# Mutating a nanobody against DNA polymerase III subunit epsilon

The target was the epsilon subunit of DNA polymerase III, the proofreading exonuclease of bacterial DNA replication. Its modelled binding site was a patchwork of helices and loops, with charged side chains beside nonpolar surfaces.

Target sequence: MREIILDTETTGISPDDGDRIVEIGCLEVEHQMPTGRTFQCYLNPERPMSQGATNITGISDAFLRDKPKFAEKVDDFLAFIGDSKLVMHNAPFDMGFLNHELALIGRPALGYDRVVDTLEIARTKFAGAKNDLNSLCRRFGVDNSGREKHGALLDSELLAEVYLELKGGRQPGLIFKQDRLDCNDQEIKQHTDTARPRRPEPLPSRLTQAEESAHQEFIKNLSAPSKWQATE

Starting nanobody (VHH) sequence: ELQLVESGGGLVQAGGSLTVSCAASGDISSISAMGWSRQAPGKERELVAEISYTGTINYADTVKGRFTISRDNAKNTLYLQMNSLKPEDTAMYYCAAMDKRGGDEYVHWGQGTQVTVSG

Folding the sequences together gives this model.
Amino acid sequence: MREIILDTETTGISPDDGDRIVEIGCLEVEHQMPTGRTFQCYLNPERPMSQGATNITGISDAFLRDKPKFAEKVDDFLAFIGDSKLVMHNAPFDMGFLNHELALIGRPALGYDRVVDTLEIARTKFAGAKNDLNSLCRRFGVDNSGREKHGALLDSELLAEVYLELKGGRQPGLIFKQDRLDCNDQEIKQHTDTARPRRPEPLPSRLTQAEESAHQEFIKNLSAPSKWQATE
Amino acid sequence: ELQLVESGGGLVQAGGSLTVSCAASGDISSISAMGWSRQAPGKERELVAEISYTGTINYADTVKGRFTISRDNAKNTLYLQMNSLKPEDTAMYYCAAMDKRGGDEYVHWGQGTQVTVSG
């Protein structure tokens, strides 16, 4: 199953106060393993960075001044994510920003039905513990020593490793049985084998009439993500 | 601004049941999770139940199987149904909410409602 690890950096913490996205980072995974395909862009937010955001990201107003606006990158972004599940840590934050940007340019909102929130998963597994990305990196032994500033692609790469650990890691029981029982020579003689080539076959992904109809459906879904309803 | 108001506390006999409620008003769109914490005299505050924006529910081990959290979306009201109550459940019960902008911490709190279990 294709999934997209996704992170954003922003001018501040609230799109309702006019904050905008300044970086999108996406990392493609297949069966929770990176394929090597990524999407990354910096965006001109058309407003100043807050001092807090500058301190966290290291991104300056001067750097962003010549970057494309969200409308110029949205088609490439949407093409990269396709219909895949979106894996985010604290998804309401990033989804709020993404859907705010989409609304500003008259595009349909992304649905929460396609979201995998790693903070939700972590809070279920480690109730009462700190479950921010750095804390989870420490818990799982994921090296974040180079993370002095937040970057959307760097954070997506760290999140991919944490996500694998949250999903139970590399299937510990099955791997040992495969090594012992499957003594076929191809697997043994390729001990340096990284069995995940990163090239999904290219597909001609043009809009169809069905996608035009879905566009009208998505316009009705420009709602804010208020998902605190009790389903029972 | 977000406001949380608890009600429904009281005195109940051991083995009995009680439901407490929390009405949310104001900036409800900022909520990413809601929960119930309790604090007995001389003890630290303990999260006993929570429900997230996805509908995911978590319980503390001390109440699992006895307490049920639920929400009424039409009334923006959170409930905690407490069954098989024990004297150890005696505490001030606080409604709390996570702000989607504030990460994984509960930052909005009500005034609390007292639950007393006599046995």

Residues are numbered sequentially along each chain, without an antibody numbering scheme. Every structure and every effect on binding described here was predicted by computation rather than measured.

In the starting model, the binder's CDR1 residues Ile28, Ile31 and Met34, along with framework Arg71, gathered around target Trp228. CDR2 faced a charged stretch comprising target Asp117, Glu120 and Arg123, while CDR3 reached target Asn90, Pro92, Leu119, Arg123 and Asn131. Each variant was made from the best design so far, called the incumbent, and compared with it.

Variant 1. The mutation p.Gly102Phe put an aromatic ring on a CDR3 position where glycine had made no lasting contact with the target. If the binder underwent this change, its complex was predicted to form less readily. No reliable pose emerged, so the new contacts were unknown. Glycine can adopt backbone angles that other residues resist, and the loop may have needed that freedom.

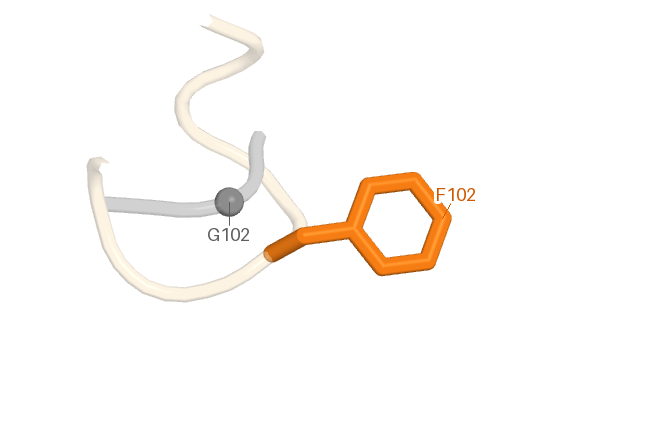
Close-up of p.Gly102Phe, with the old residue gray and the new one orange; target residues, blue in other close-ups, are too distant to be drawn. The close-ups each come from a single predicted structure, whose polar contacts are dashed; the description keeps to bonds found in a majority of the models.

Variant 2. In CDR3, p.Arg101Met replaced an arginine that only grazed target Ile13 and Ser14. Of the incumbent and this variant, the better predicted binder was the incumbent. The variant could not be placed with confidence. Methionine is long and flexible but uncharged, so the arginine's charged tip may have mattered more than its light contacts suggested.

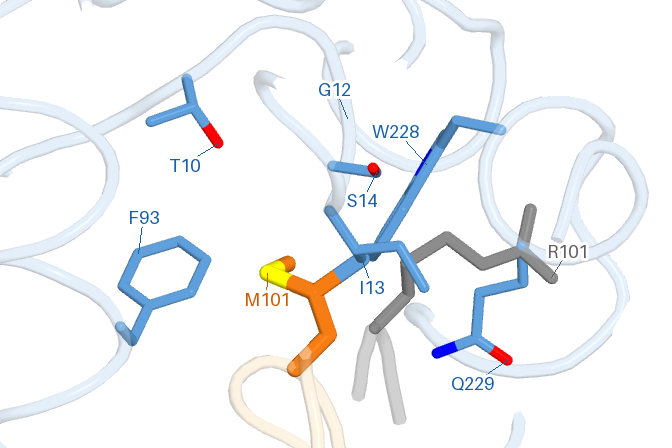
The p.Arg101Met site, shown with target residues including Ile13, Ser14 and Phe93.

Variant 3. The mutation p.Glu50Lys reversed the charge of a CDR2 residue that formed a salt bridge with target Arg123. Where it was made, computed affinity slipped. The resulting binding geometry was uncertain, but the likely cost was the exchange of an attractive pair for two neighboring positive charges.

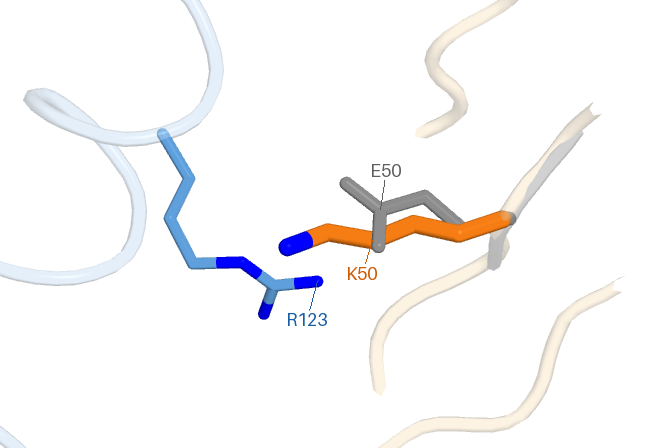
The p.Glu50Lys site, shown with target Arg123.

Variant 4. With p.Arg101Phe, an aromatic ring replaced the CDR3 arginine that brushed target Ile13 and Ser14. The predicted consequence for complex formation was a loss. No dependable pose was found. Since flexible and rigid hydrophobic replacements had both fared worse, the position plausibly preferred arginine's positive charge or hydrogen-bond donors.

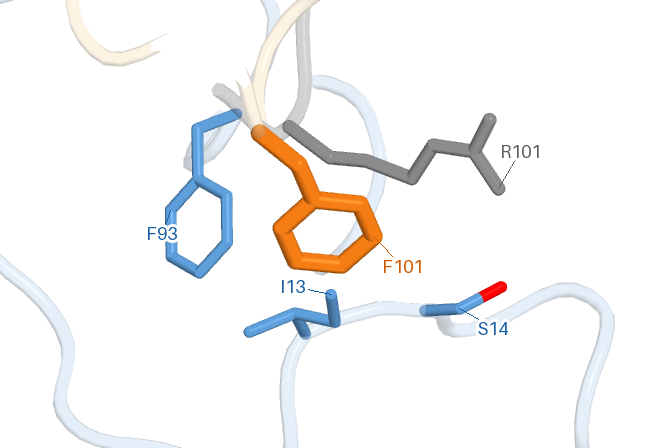
The p.Arg101Phe site, shown with target Ile13, Ser14 and Phe93.

Variant 5. In CDR2, p.Tyr53Glu removed a tyrosine that lay against target Pro92, Tyr112, Asp117, Glu120 and Lys227 and hydrogen-bonded to Asp117. It left the nanobody a weaker predicted binder. The glutamate's contacts could not be established. It probably gave up the ring's broad packing while bringing negative charge toward the target's carboxylates.

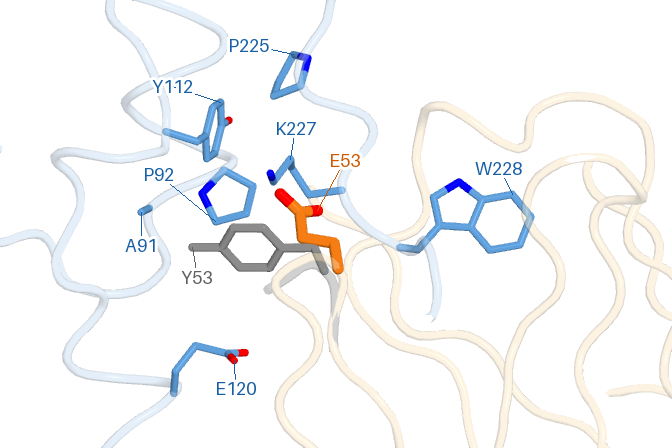
The p.Tyr53Glu site, shown with target residues including Pro92, Tyr112, Glu120 and Lys227.

Variant 6. The mutation p.Tyr53Asp put a shorter acid in place of the same tyrosine, with its ring packing and its hydrogen bond to target Asp117. With this change, the modelled complex seemed more loosely bound, and again no trustworthy pose emerged. That both acids lost suggested a problem of charge or missing aromatic surface, which a change in length could not fix.

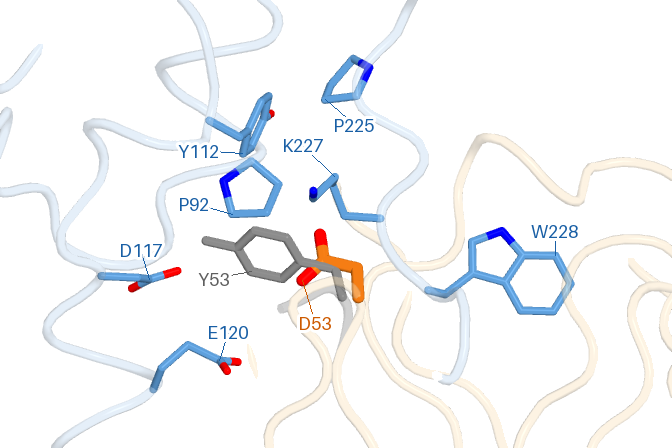
The p.Tyr53Asp site, shown with target residues including Pro92, Tyr112, Asp117 and Glu120.

Variant 7. In CDR3, p.Tyr106Phe removed the hydroxyl from a tyrosine in marginal contact with target Arg123. If the binder lost this group, its complex was expected to form less readily, so the starting design remained the incumbent. The variant's placement was unresolved, and the faint original contact did not explain the result.

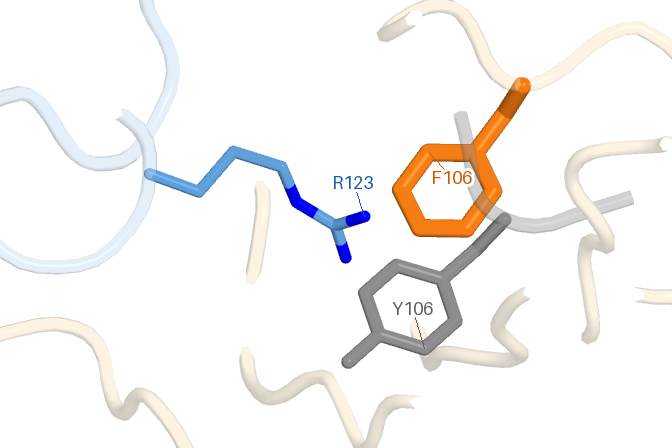
The p.Tyr106Phe site, shown with target Arg123.

Variant 8. The mutation p.Ser52Phe exchanged a small CDR2 residue, hydrogen-bonded to target Glu120, for a large nonpolar one. Of the two designs, the better predicted binder was the variant, by a wide margin, and it became the incumbent. Phe52 rested against target Glu120 and Arg123 in a shifted pose. Binder Tyr53 lost its contact with Glu120, but binder Thr56 now touched and hydrogen-bonded to that glutamate, and the backbone of binder Asp104 gained a hydrogen bond to target Arg123. Long charged side chains have hydrocarbon stems that a ring can cover, and this packing, together with the rearranged hydrogen bonds, probably accounted for the gain.

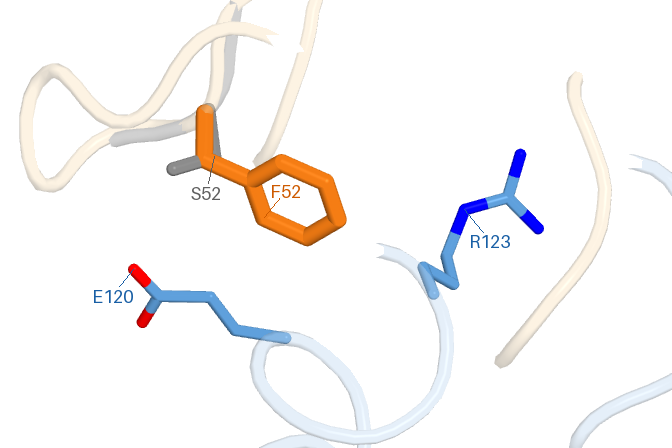
The p.Ser52Phe site, shown with target Glu120 and Arg123.

Variant 9. On the Phe52 background, p.Asp104Tyr altered a CDR3 residue that touched target Leu119, hydrogen-bonded to the backbone of target Asn131 and used its own backbone to bond with target Arg123. Where this mutation was made, predicted affinity was roughly preserved, and the incumbent stayed. In a different pose, Tyr104 lay against target His89, Asn90, Leu119, Asp132 and Ser205. The new packing may simply have balanced the lost polar interactions.

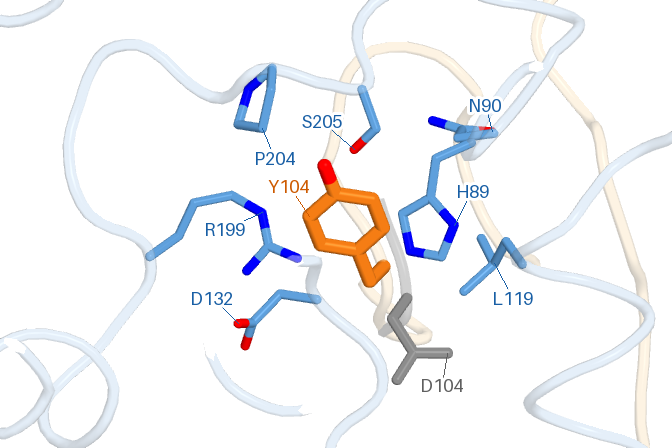
The p.Asp104Tyr site, shown with target residues including His89, Asn90, Leu119, Asp132 and Ser205.

Variant 10. In CDR2, p.Asn58Tyr replaced an asparagine that sat against target Thr124 and hydrogen-bonded to it. The computed consequence for complex formation was a large loss. The binder adopted another pose, with Tyr58 against target Ala127. The ring was probably too bulky to reproduce the close polar fit of the small amide.

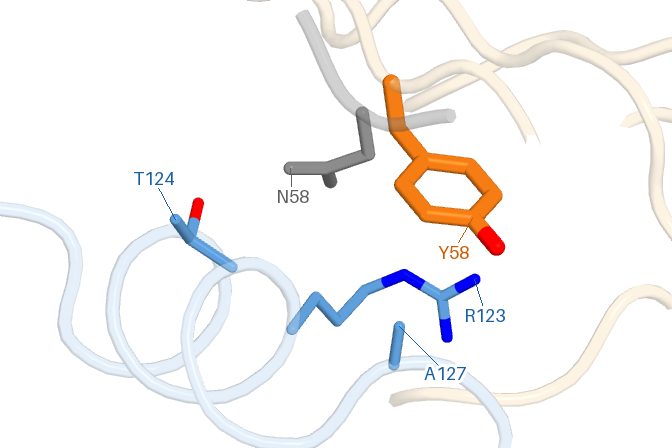
The p.Asn58Tyr site, shown with target Arg123, Thr124 and Ala127.

Variant 11. The mutation p.Tyr53Trp enlarged the CDR2 aromatic that, in the incumbent, contacted target Pro92 and Tyr112 and hydrogen-bonded to Asp117. It left the nanobody a weaker binder in the prediction. Trp53 kept those interactions and also reached target Val115, while the pose shifted and binder Arg101 met target Phe93. These contacts did not explain the loss. Taken with the two acidic variants, the result suggested that tyrosine's particular size and shape suited this spot.

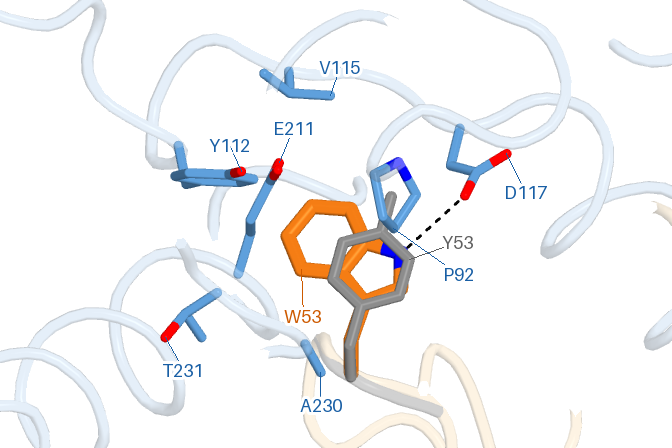
The p.Tyr53Trp site, shown with target residues including Pro92, Tyr112, Val115 and Asp117.

Variant 12. In CDR1, p.Ser29Phe replaced a serine that had no consistent partner on the target. With this mutation, the modelled complex seemed more tightly bound, and the variant became the incumbent, carrying both Phe29 and Phe52. The new ring settled against target Pro225, while the pose shifted and binder Asp104 lost its backbone hydrogen bond to target Arg123. Aromatic rings pair well with proline, and the added contact likely outweighed that loss.

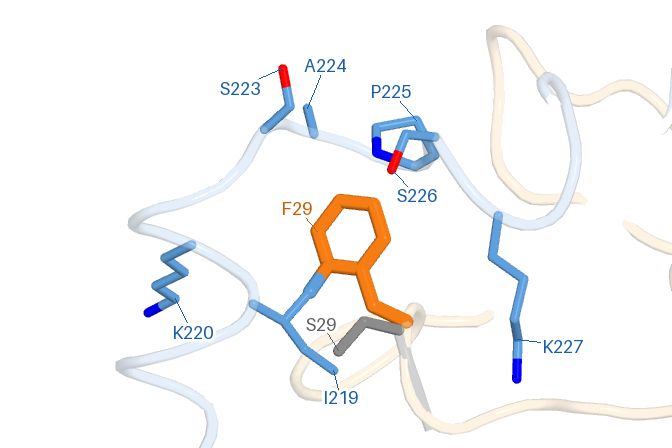
The p.Ser29Phe site, shown with target residues including Ala224, Pro225 and Ser226.

Variant 13. The mutation p.Lys100Asn shortened and neutralized a CDR3 residue that leaned on target Pro92 and hydrogen-bonded through its backbone to target Asn90. If the binder underwent this change, its complex was predicted to form far less readily. Asn100 kept the Asn90 bond, bonded to the backbone of target Pro92 and touched target Phe93. The shifted pose gave binder Ser32 and Asp104 new hydrogen bonds, but Asp104 lost a salt bridge that it made with target Arg123 in the incumbent, and binder Arg101 parted from target Ser14. Extra hydrogen bonds apparently could not replace that bridge and the lysine's length or charge.

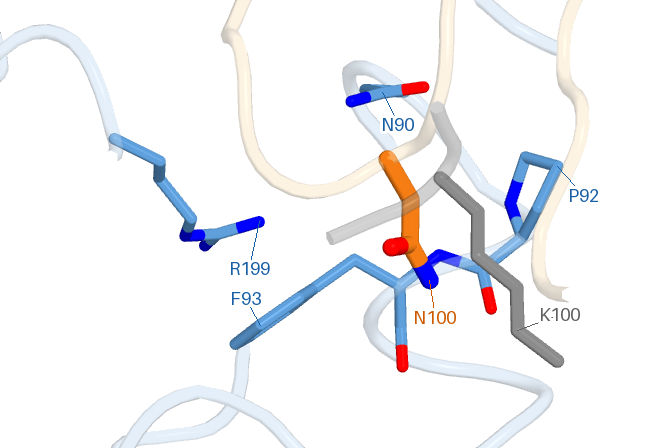
The p.Lys100Asn site, shown with target Asn90, Pro92, Phe93 and Arg199.

Variant 14. The mutation p.Arg101Glu reversed the charge of the CDR3 arginine, which by now rested on target Ile13, Ser14 and Leu207. Between incumbent and variant, the incumbent was by far the better predicted binder. The pose shifted, and Glu101 lay near the like charge of target Glu211. Losing the arginine was probably costly in itself, as with methionine and phenylalanine, and repulsion may have added to the penalty.

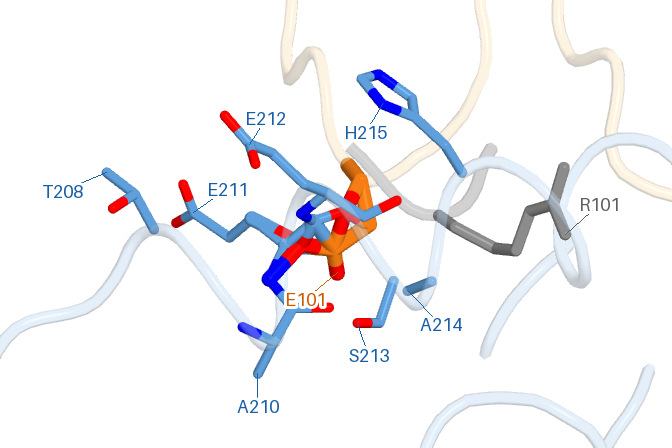
The p.Arg101Glu site, shown with target residues including Thr208, Glu211 and Glu212.

The best design overall carried p.Ser29Phe and p.Ser52Phe. It was predicted to bind far better than the starting nanobody, and its interface was modelled with confidence.

Final sequence: ELQLVESGGGLVQAGGSLTVSCAASGDIFSISAMGWSRQAPGKERELVAEIFYTGTINYADTVKGRFTISRDNAKNTLYLQMNSLKPEDTAMYYCAAMDKRGGDEYVHWGQGTQVTVSG

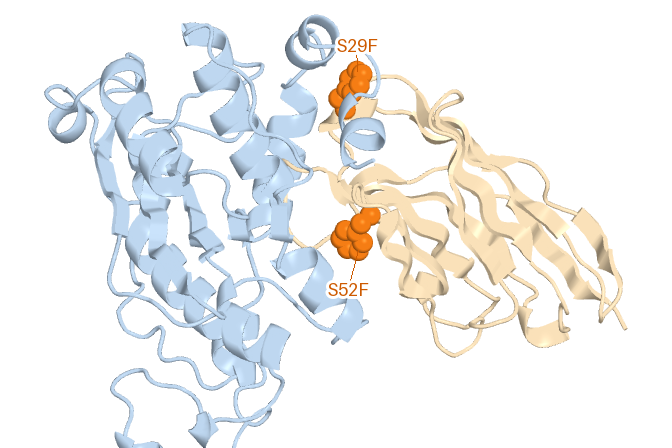
The whole final complex, with the target pale blue, the binder pale orange and the side chains from p.Ser29Phe and p.Ser52Phe as orange spheres.

Against this target, the predictions favored phenylalanine at binder position 52, covering target Glu120 and Arg123, and at position 29, against target Pro225. Elsewhere in CDR2, they favored an acid at 50 to pair with target Arg123, tyrosine at 53 to meet target Pro92, Tyr112 and Asp117, and a small amide at 58 for target Thr124. In CDR3, they favored long, positively charged side chains at 100 and 101, along with Gly102 and Tyr106, while position 104 accepted aspartate or tyrosine. Binder Ile31, Met34, Arg71 and Asn73 around target Trp228, and binder Thr54 and Thr56 at target Glu120, also supported the modelled interface but were never varied.

The predictions argued against a positive charge at binder position 50, acids or tryptophan at 53, bulky rings at 58 or 102, removal of the hydroxyl at 106, and loss of the basic residues at 100 and 101. Added contacts alone did not ensure better predicted binding. The favored design gained aromatic packing at two former serines while keeping its charged residues in place.